# Side-chain replacements in a minibinder against FdhD

A binder for this site on the sulfur carrier protein FdhD, from unclassified Candidatus Eisenbacteria, faced a mixed chemical problem. The surface combined hydrophobic side chains with charges of both signs and polar backbone groups, so covering it could mean burying atoms that still needed hydrogen-bond partners. All structures and outcomes here come from a structure prediction model, and real binding may differ.

Target sequence: MTRRITRLGAGTIERAEDRVAVEGALEIRVDGRPLAVTLRTPGHDRELALGFLAGEGVIRRADEIAGIREVAADCADQPDAVEIALAPGVRLDWTRLERHFAASSACGLCGRAHLESLRAGLAPMPRGAALHPAALEALPERLEGAQEAFAATGGIHAAAYCDGSLAVRALREDVGRHNAVDKVAGRLLEDGRYPAGTGLLWVSGRAGAEIVLKAARARIPVLCAVGAPSSLAIELAEAAGMTLIGFLRRGRMNVYCGAERLGA

Starting binder, 87 residues: DDEEENERMMRIILIAVLKAAIRQFRRYREDNDDDDDDDEEEQKFIQKAYRKFMRKLKKIKKKKGIKFSKEQLKRFPHLFRFAIKRF

The predicted pose of the binder on its target:
Amino acid sequence: MTRRITRLGAGTIERAEDRVAVEGALEIRVDGRPLAVTLRTPGHDRELALGFLAGEGVIRRADEIAGIREVAADCADQPDAVEIALAPGVRLDWTRLERHFAASSACGLCGRAHLESLRAGLAPMPRGAALHPAALEALPERLEGAQEAFAATGGIHAAAYCDGSLAVRALREDVGRHNAVDKVAGRLLEDGRYPAGTGLLWVSGRAGAEIVLKAARARIPVLCAVGAPSSLAIELAEAAGMTLIGFLRRGRMNVYCGAERLGA
Amino acid sequence: DDEEENERMMRIILIAVLKAAIRQFRRYREDNDDDDDDDEEEQKFIQKAYRKFMRKLKKIKKKKGIKFSKEQLKRFPHLFRFAIKRF
Repeated sequence: MTRRITRLGAGTIERAEDRVAVEGALEIRVDGRPLAVTLRTPGHDRELALGFLAGEGVIRRADEIAGIREVAADCADQPDAVEIALAPGVRLDWTRLERHFAASSACGLCGRAHLESLRAGLAPMPRGAALHPAALEALPERLEGAQEAFAATGGIHAAAYCDGSLAVRALREDVGRHNAVDKVAGRLLEDGRYPAGTGLLWVSGRAGAEIVLKAARARIPVLCAVGAPSSLAIELAEAAGMTLIGFLRRGRMNVYCGAERLGA
Repeated sequence: DDEEENERMMRIILIAVLKAAIRQFRRYREDNDDDDDDDEEEQKFIQKAYRKFMRKLKKIKKKKGIKFSKEQLKRFPHLFRFAIKRF
């Protein structure tokens, strides 16, 4: 979206145009019960809801879903919604899920302990096939050129999944960094590529601990970020047997763990 | 009926504060784009946004006489904290 703005700085006033990302509230519901609310970039709500459920460990496979219904807000101050119907025989422990989301919202030591517990419940990644470093060095230019909204607004996040040949299979943008990853995961679920077992997840922002867990649940062994990883993200990625790459820009990268996948 | 309307009001407050917080957080990141040290600052920002949400809930409760149930006051703050941590 393009908006006229007034730019102020260093004692100057100018009139300009700026493109801003469209955002709106979305509520994700499972069998009629609200599970989460987020602000997202409209356009891929089915993918976002599916990827959210998989990334939070609510579902593991696409066949656990019987139906998805998009519900538009009935007025501007209410969220849009995605209604997920679970497949017959699939049952959720709602008490456990309530504790999971409460713990996930905790800050400090309780939140860290919860993330460590979630990682410990996942099998380590297999070593798998090596990825060629030269192909990774070329990836930022390929993906930055494909990010039309990011180039225009500067305030949107992106995520991409590249398979074992580094072909880009999904590229999604969102105002929320976790939402972009969930959209990619949801695309993979709809394409029958979740869990993946190979390839990489690329994110335009920081590699946070929760992003590491989302990649691990998707069984994507390599996580690449343009920005810095957090210390907890590095610890979780190493414990999961993943390759974690940060500061991936213009043919450079910092490898924080799992360098063996890169032929080192 | 009253519970449904209270939930509608809580969603309005949640969405409004969340939009304002995300706008401010987005500006913070632009100003500190190449900064390597921000986990503690991000947590401080999230806590500040959460306190703002709780203050608005308290103000609306007093000003409009709305009585939120104990379950509503438990659930919506969790939804807010979870949502703000995602962006």

Each design was made from the running best and compared with it. Replacements always refer to the binder.

## Ile15→Trp

Ile15→Trp, in the first helix, gave a much poorer predicted binder. Isoleucine had rested against target Ala25, Gln78 and Pro79, whereas with tryptophan the model could not place the binder reliably. The indole was probably too bulky for this spot. The starting design remained the running best.

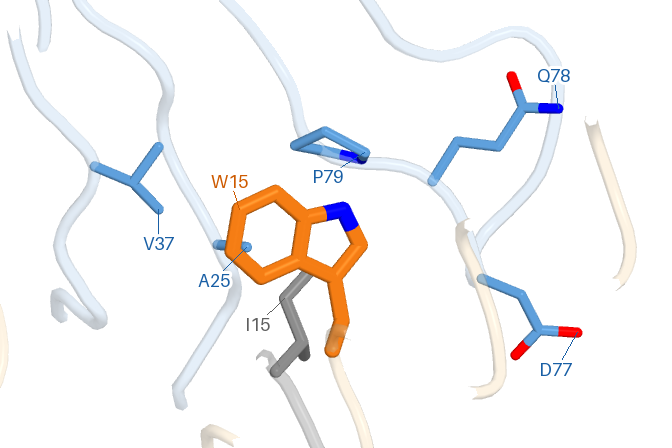
Ile15→Trp near target Ala25, Gln78 and Pro79, with the old side chain gray, the new one orange and target residues blue. In every panel, a dashed line is a polar contact in that particular model; the text follows the consensus of the predictions, so the two can differ.

## Arg11→Ala

Replacing Arg11 with alanine, one helical turn earlier, was predicted to weaken binding greatly. Arginine had formed a salt bridge with target Glu27 and lain against Pro79. Alanine has neither the charge nor the reach, which may explain why no dependable binding mode emerged. It was discarded.

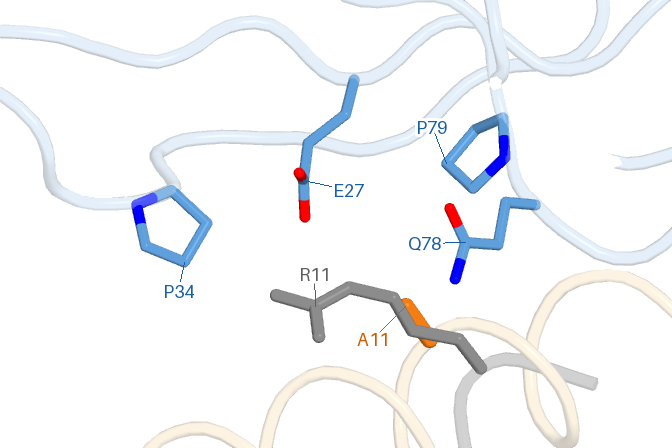
Arg11→Ala beside target Glu27 and Pro79.

## Asp39→Phe

With Asp39→Phe in the second helix, predicted binding was about the same. A salt bridge to target Arg206 gave way to ring packing against Arg206 and Ser230, while binder Lys85 paired with target Glu210. Gains and losses apparently balanced, and aspartate stayed.

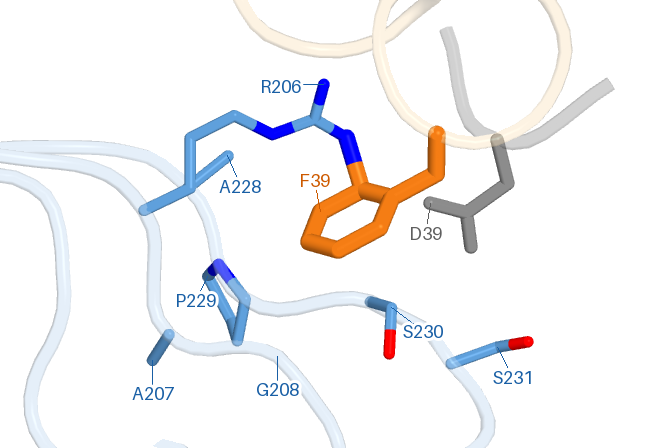
Asp39→Phe near target Arg206 and Ser230.

## Gln43→His

Gln43→His, also in the second helix, left predicted binding essentially unchanged. Glutamine had only grazed target Cys107 and Gly108, and histidine settled against Cys107. Other contacts shifted, including loss of the bridge from binder Asp39 to target Arg206. The replacement was not kept.

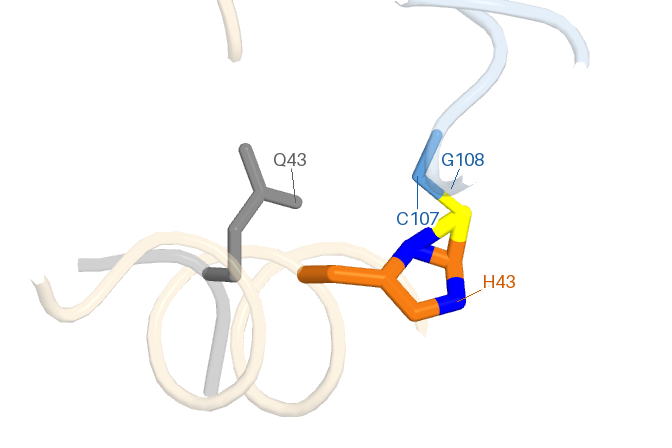
Gln43→His beside target Cys107 and Gly108.

## Arg11→Tyr and Ile15→Asn

Together, Arg11→Tyr and Ile15→Asn made predicted binding far weaker, and the binder's placement became uncertain. The pair removed the charge facing target Glu27 and put a polar amide where a hydrocarbon had met target Ala25 and Pro79. Either could have been responsible, and both were dropped.

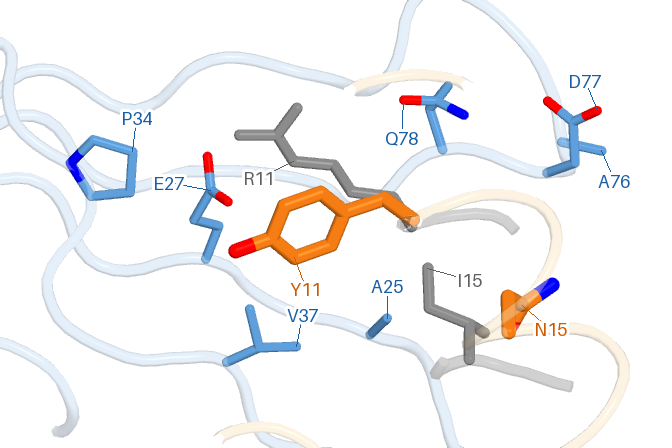
Arg11→Tyr and Ile15→Asn near target Ala25, Glu27 and Gln78, with the variant laid onto the earlier design's pose.

## Ile15→Val

Ile15→Val made no appreciable difference to predicted binding. Valine, one carbon smaller, gave up target Gln78 but still touched Ala25 and Pro79. Alongside the tryptophan result, this suggested a position suited to compact, branched hydrocarbons. Isoleucine was retained.

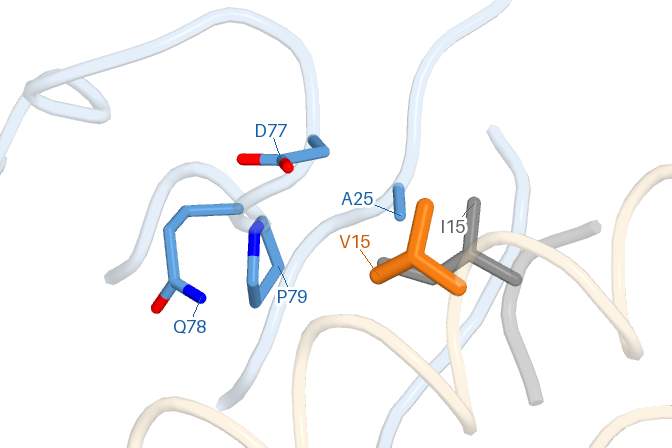
Ile15→Val near target Ala25, Gln78 and Pro79.

## Leu18→Tyr

The design with Leu18→Tyr in the first helix was a poorer predicted binder. Leucine had scarcely reached target Leu39, while tyrosine packed against Thr38 and Leu39 and hydrogen-bonded to the Leu39 backbone. Elsewhere, however, binder Asp39 and Glu42 lost their bridges to target Arg206 and Arg177, and binder Glu71 approached the like-charged target Glu98. Accommodating the ring may have cost more than it added, and leucine stayed.

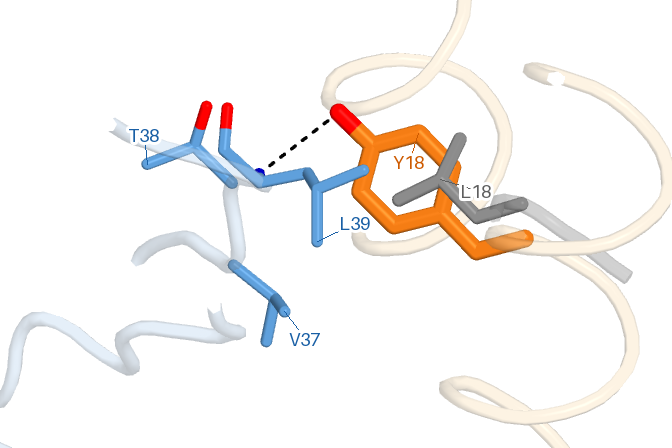
Leu18→Tyr against target Val37, Thr38 and Leu39.

## Arg11→His

Arg11→His was predicted to weaken binding, though less than alanine had. Histidine still touched target Pro79, but the salt bridge to Glu27 became a hydrogen bond. Shorter and mostly neutral, histidine probably replaced only part of what arginine offered this carboxylate. It was not adopted.

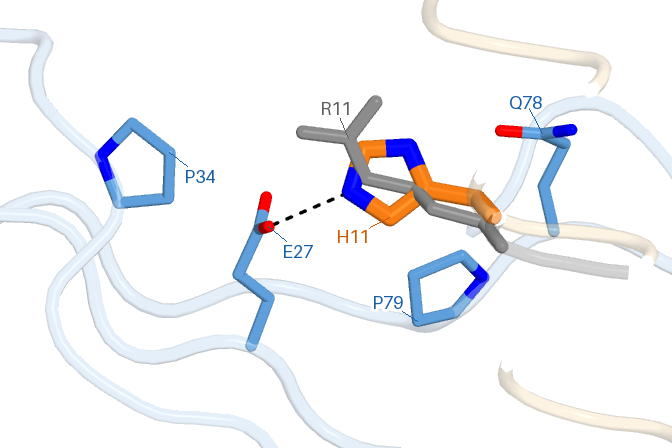
Arg11→His beside target Glu27 and Pro79.

## Ile12→Leu

Predicted binding was weaker with Ile12→Leu in the first helix. Both isomers lay against target Asp77. Binder Asp39 and Arg81 lost polar contacts, but the same losses had occurred with Gln43→His at no evident cost, so the contacts did not explain this result. Isoleucine stayed.

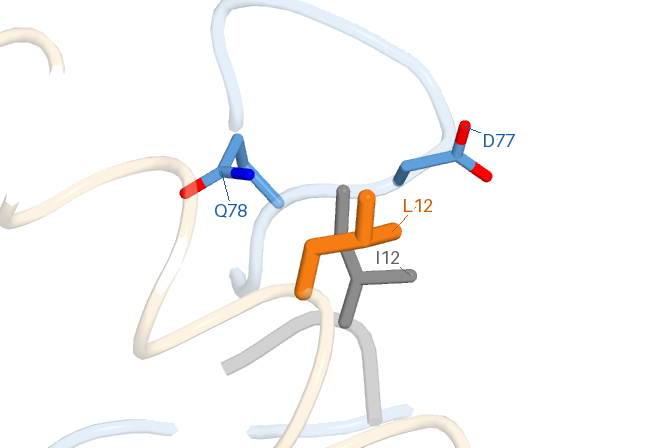
Ile12→Leu near target Asp77 and Gln78.

## Gln47→Ala

Trimming Gln47 to alanine in the second helix had no clear effect on predicted binding. Glutamine had merely brushed target Cys107, and alanine made no lasting contact, suggesting that the position contributed little. The running best was unchanged.

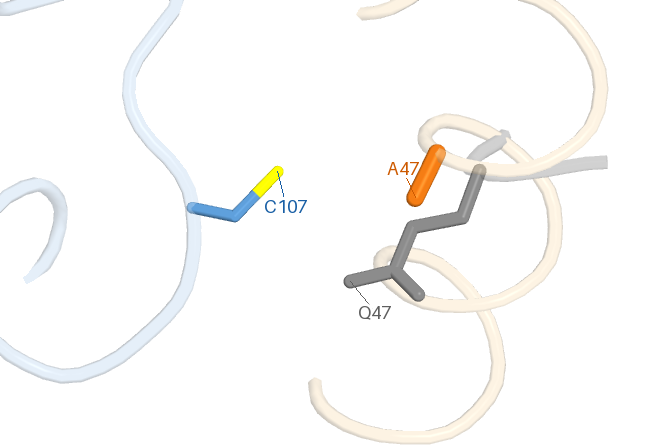
Gln47→Ala near target Cys107.

## Asp34→Ser

Asp34→Ser, in the loop between the first two helices, gave a comparable predicted binder. Aspartate had no consistent partner and serine only skimmed target Arg206, so little seemed to depend on this side chain. Serine was not carried forward.

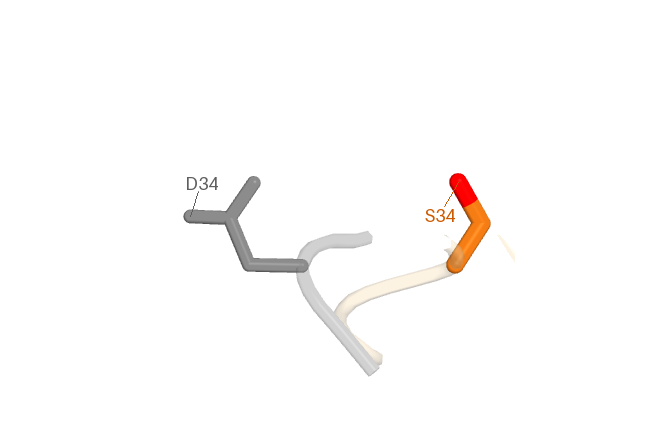
Asp34→Ser, with the old binder laid onto the new pose and no target residue close enough to be drawn.

## Arg29→Leu

Arg29→Leu, late in the first helix, was predicted to weaken binding sharply. Arginine had hydrogen-bonded to target His157 while lying near the like-charged Arg177. Leucine removed that possible repulsion, yet the model found no convincing arrangement of the complex. A long polar side chain may have mattered more here than the nearby charge, and arginine was kept.

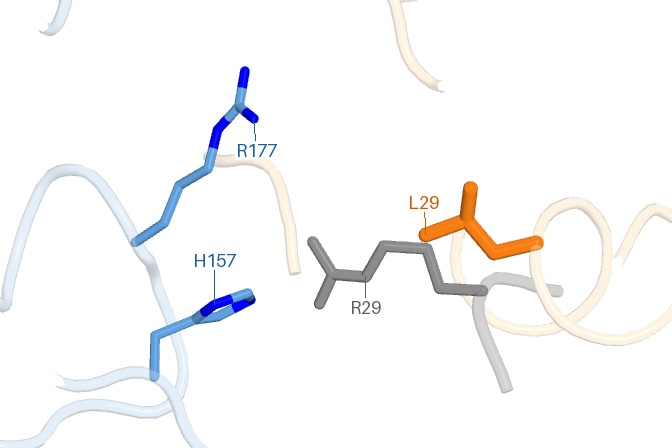
Arg29→Leu near target His157 and Arg177.

## Arg11→Lys and Leu79→Tyr

Combining Arg11→Lys with Leu79→Tyr produced a better predicted binder. Lysine preserved the bridge to target Glu27 and the contact with Pro79, although it sat near the target's own Arg29. In the third helix, Leu79 had touched only target Ala36, whereas tyrosine spread across Leu35, Ala36 and Val37.

Broader coverage of that hydrophobic strand, with the charge pair intact, was a plausible explanation, but neither replacement was tested alone. This design became the running best, carrying both forward.

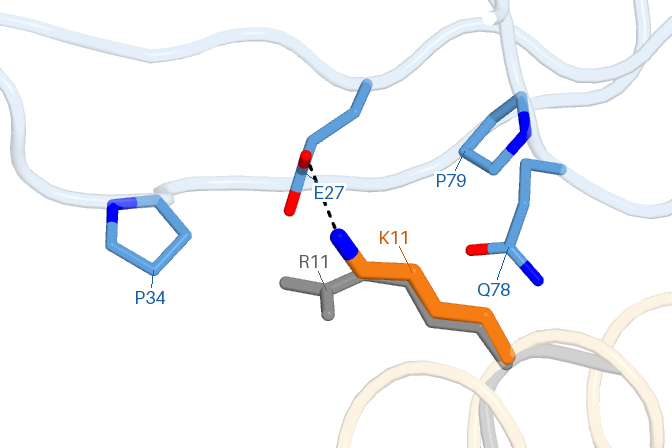
Arg11→Lys beside target Glu27 and Pro79.

## His78→Arg

Adding His78→Arg in the third helix was predicted to strengthen binding further. Histidine had leaned on target Ala102. Arginine instead lay along Leu97 and Phe101 and hydrogen-bonded to the backbone of Pro34 and Leu35. Its length likely suited both tasks, with the hydrocarbon stem covering nonpolar surface and the guanidinium reaching carbonyl oxygens.

The binder also shifted, bringing its Leu18 onto target Val37 and its Arg81 onto target Phe101, while losing contacts with target Ser104. Some of the benefit may have come from this repositioning. The design became the new running best.

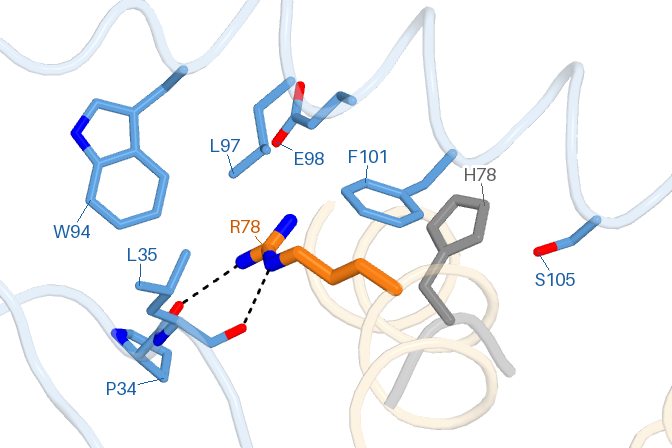
His78→Arg among target Pro34, Leu35, Leu97 and Phe101.

## Lys19→Leu

With Lys19→Leu in the first helix, predicted binding was weaker. Both side chains packed against target Leu39, and binder Arg78 even gained a salt bridge to target Glu98. The contacts offered no clear reason for the decline, and lysine stayed.

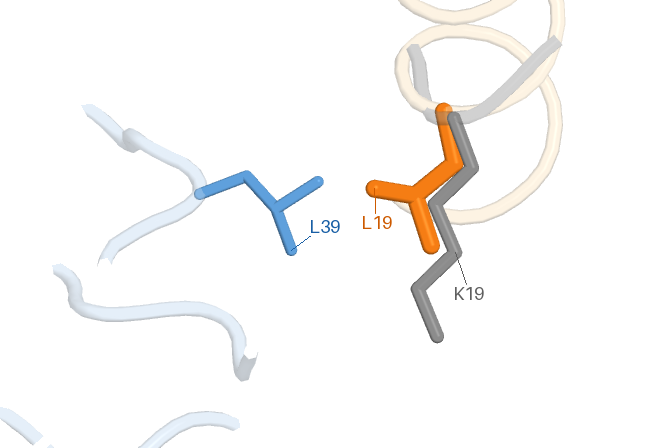
Lys19→Leu beside target Leu39.

## Phe87→Met

Phe87→Met, at the binder's C-terminus, yielded a poorer predicted binder. Phenylalanine had spanned target Leu39, Val175 and Gly176. Methionine held only the latter two, and binder Leu18 lost contact with target Val37. The broad, rigid ring probably filled this space better than a flexible chain, and it was retained.

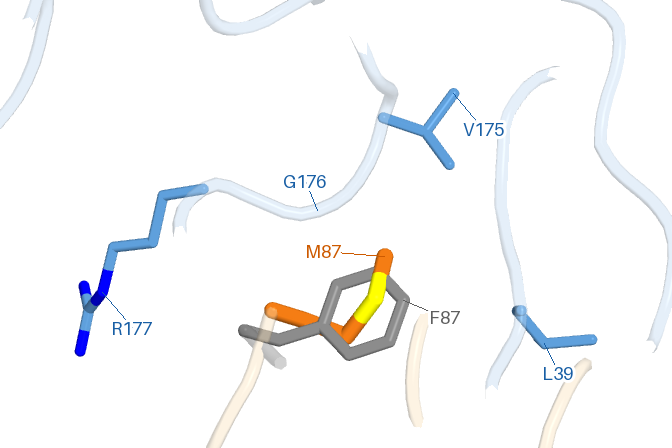
Phe87→Met near target Leu39, Val175 and Gly176.

## The resulting binder

The overall best carried Arg11→Lys, His78→Arg and Leu79→Tyr. It was a far better predicted binder than the starting design, with a confidently modelled interface.

Final sequence: DDEEENERMMKIILIAVLKAAIRQFRRYREDNDDDDDDDEEEQKFIQKAYRKFMRKLKKIKKKKGIKFSKEQLKRFPRYFRFAIKRF

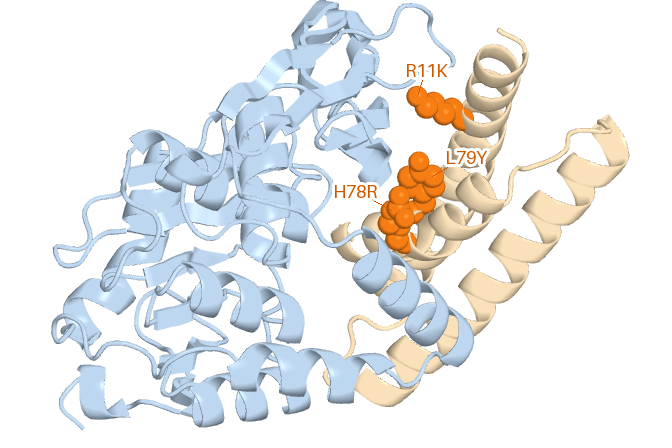
The whole final complex, with the target pale blue, the binder pale orange and side chains that differ from the start as orange spheres.

## What this target wants from a binder

Along the binder's first helix, the predictions favored a long positive side chain at position 11 facing target Glu27, and a compact branched one at 15 against target Ala25 and Pro79. They also favored keeping Ile12, Leu18, Lys19 and Arg29, although Arg29's hydrogen bond to target His157 was absent from the final model, leaving its role uncertain.

Toward the C-terminus, they favored arginine at 78, reaching the target's backbone at Pro34 and Leu35, and an aromatic ring at 87 over target Leu39 and Val175. Tyr79 covered target Ala36 and Val37, but was supported only in combination with Lys11. Binder Phe82, against target Phe52 and Phe101, and binder Arg86, paired with target Asp182, were also prominent in the interface but were never varied.

The replacements at positions 34, 39, 43 and 47 made little predicted difference. The predictions argued against large rings at 15 or 18, removing the charge at 11, and substituting leucine for the basic residues at 19 or 29.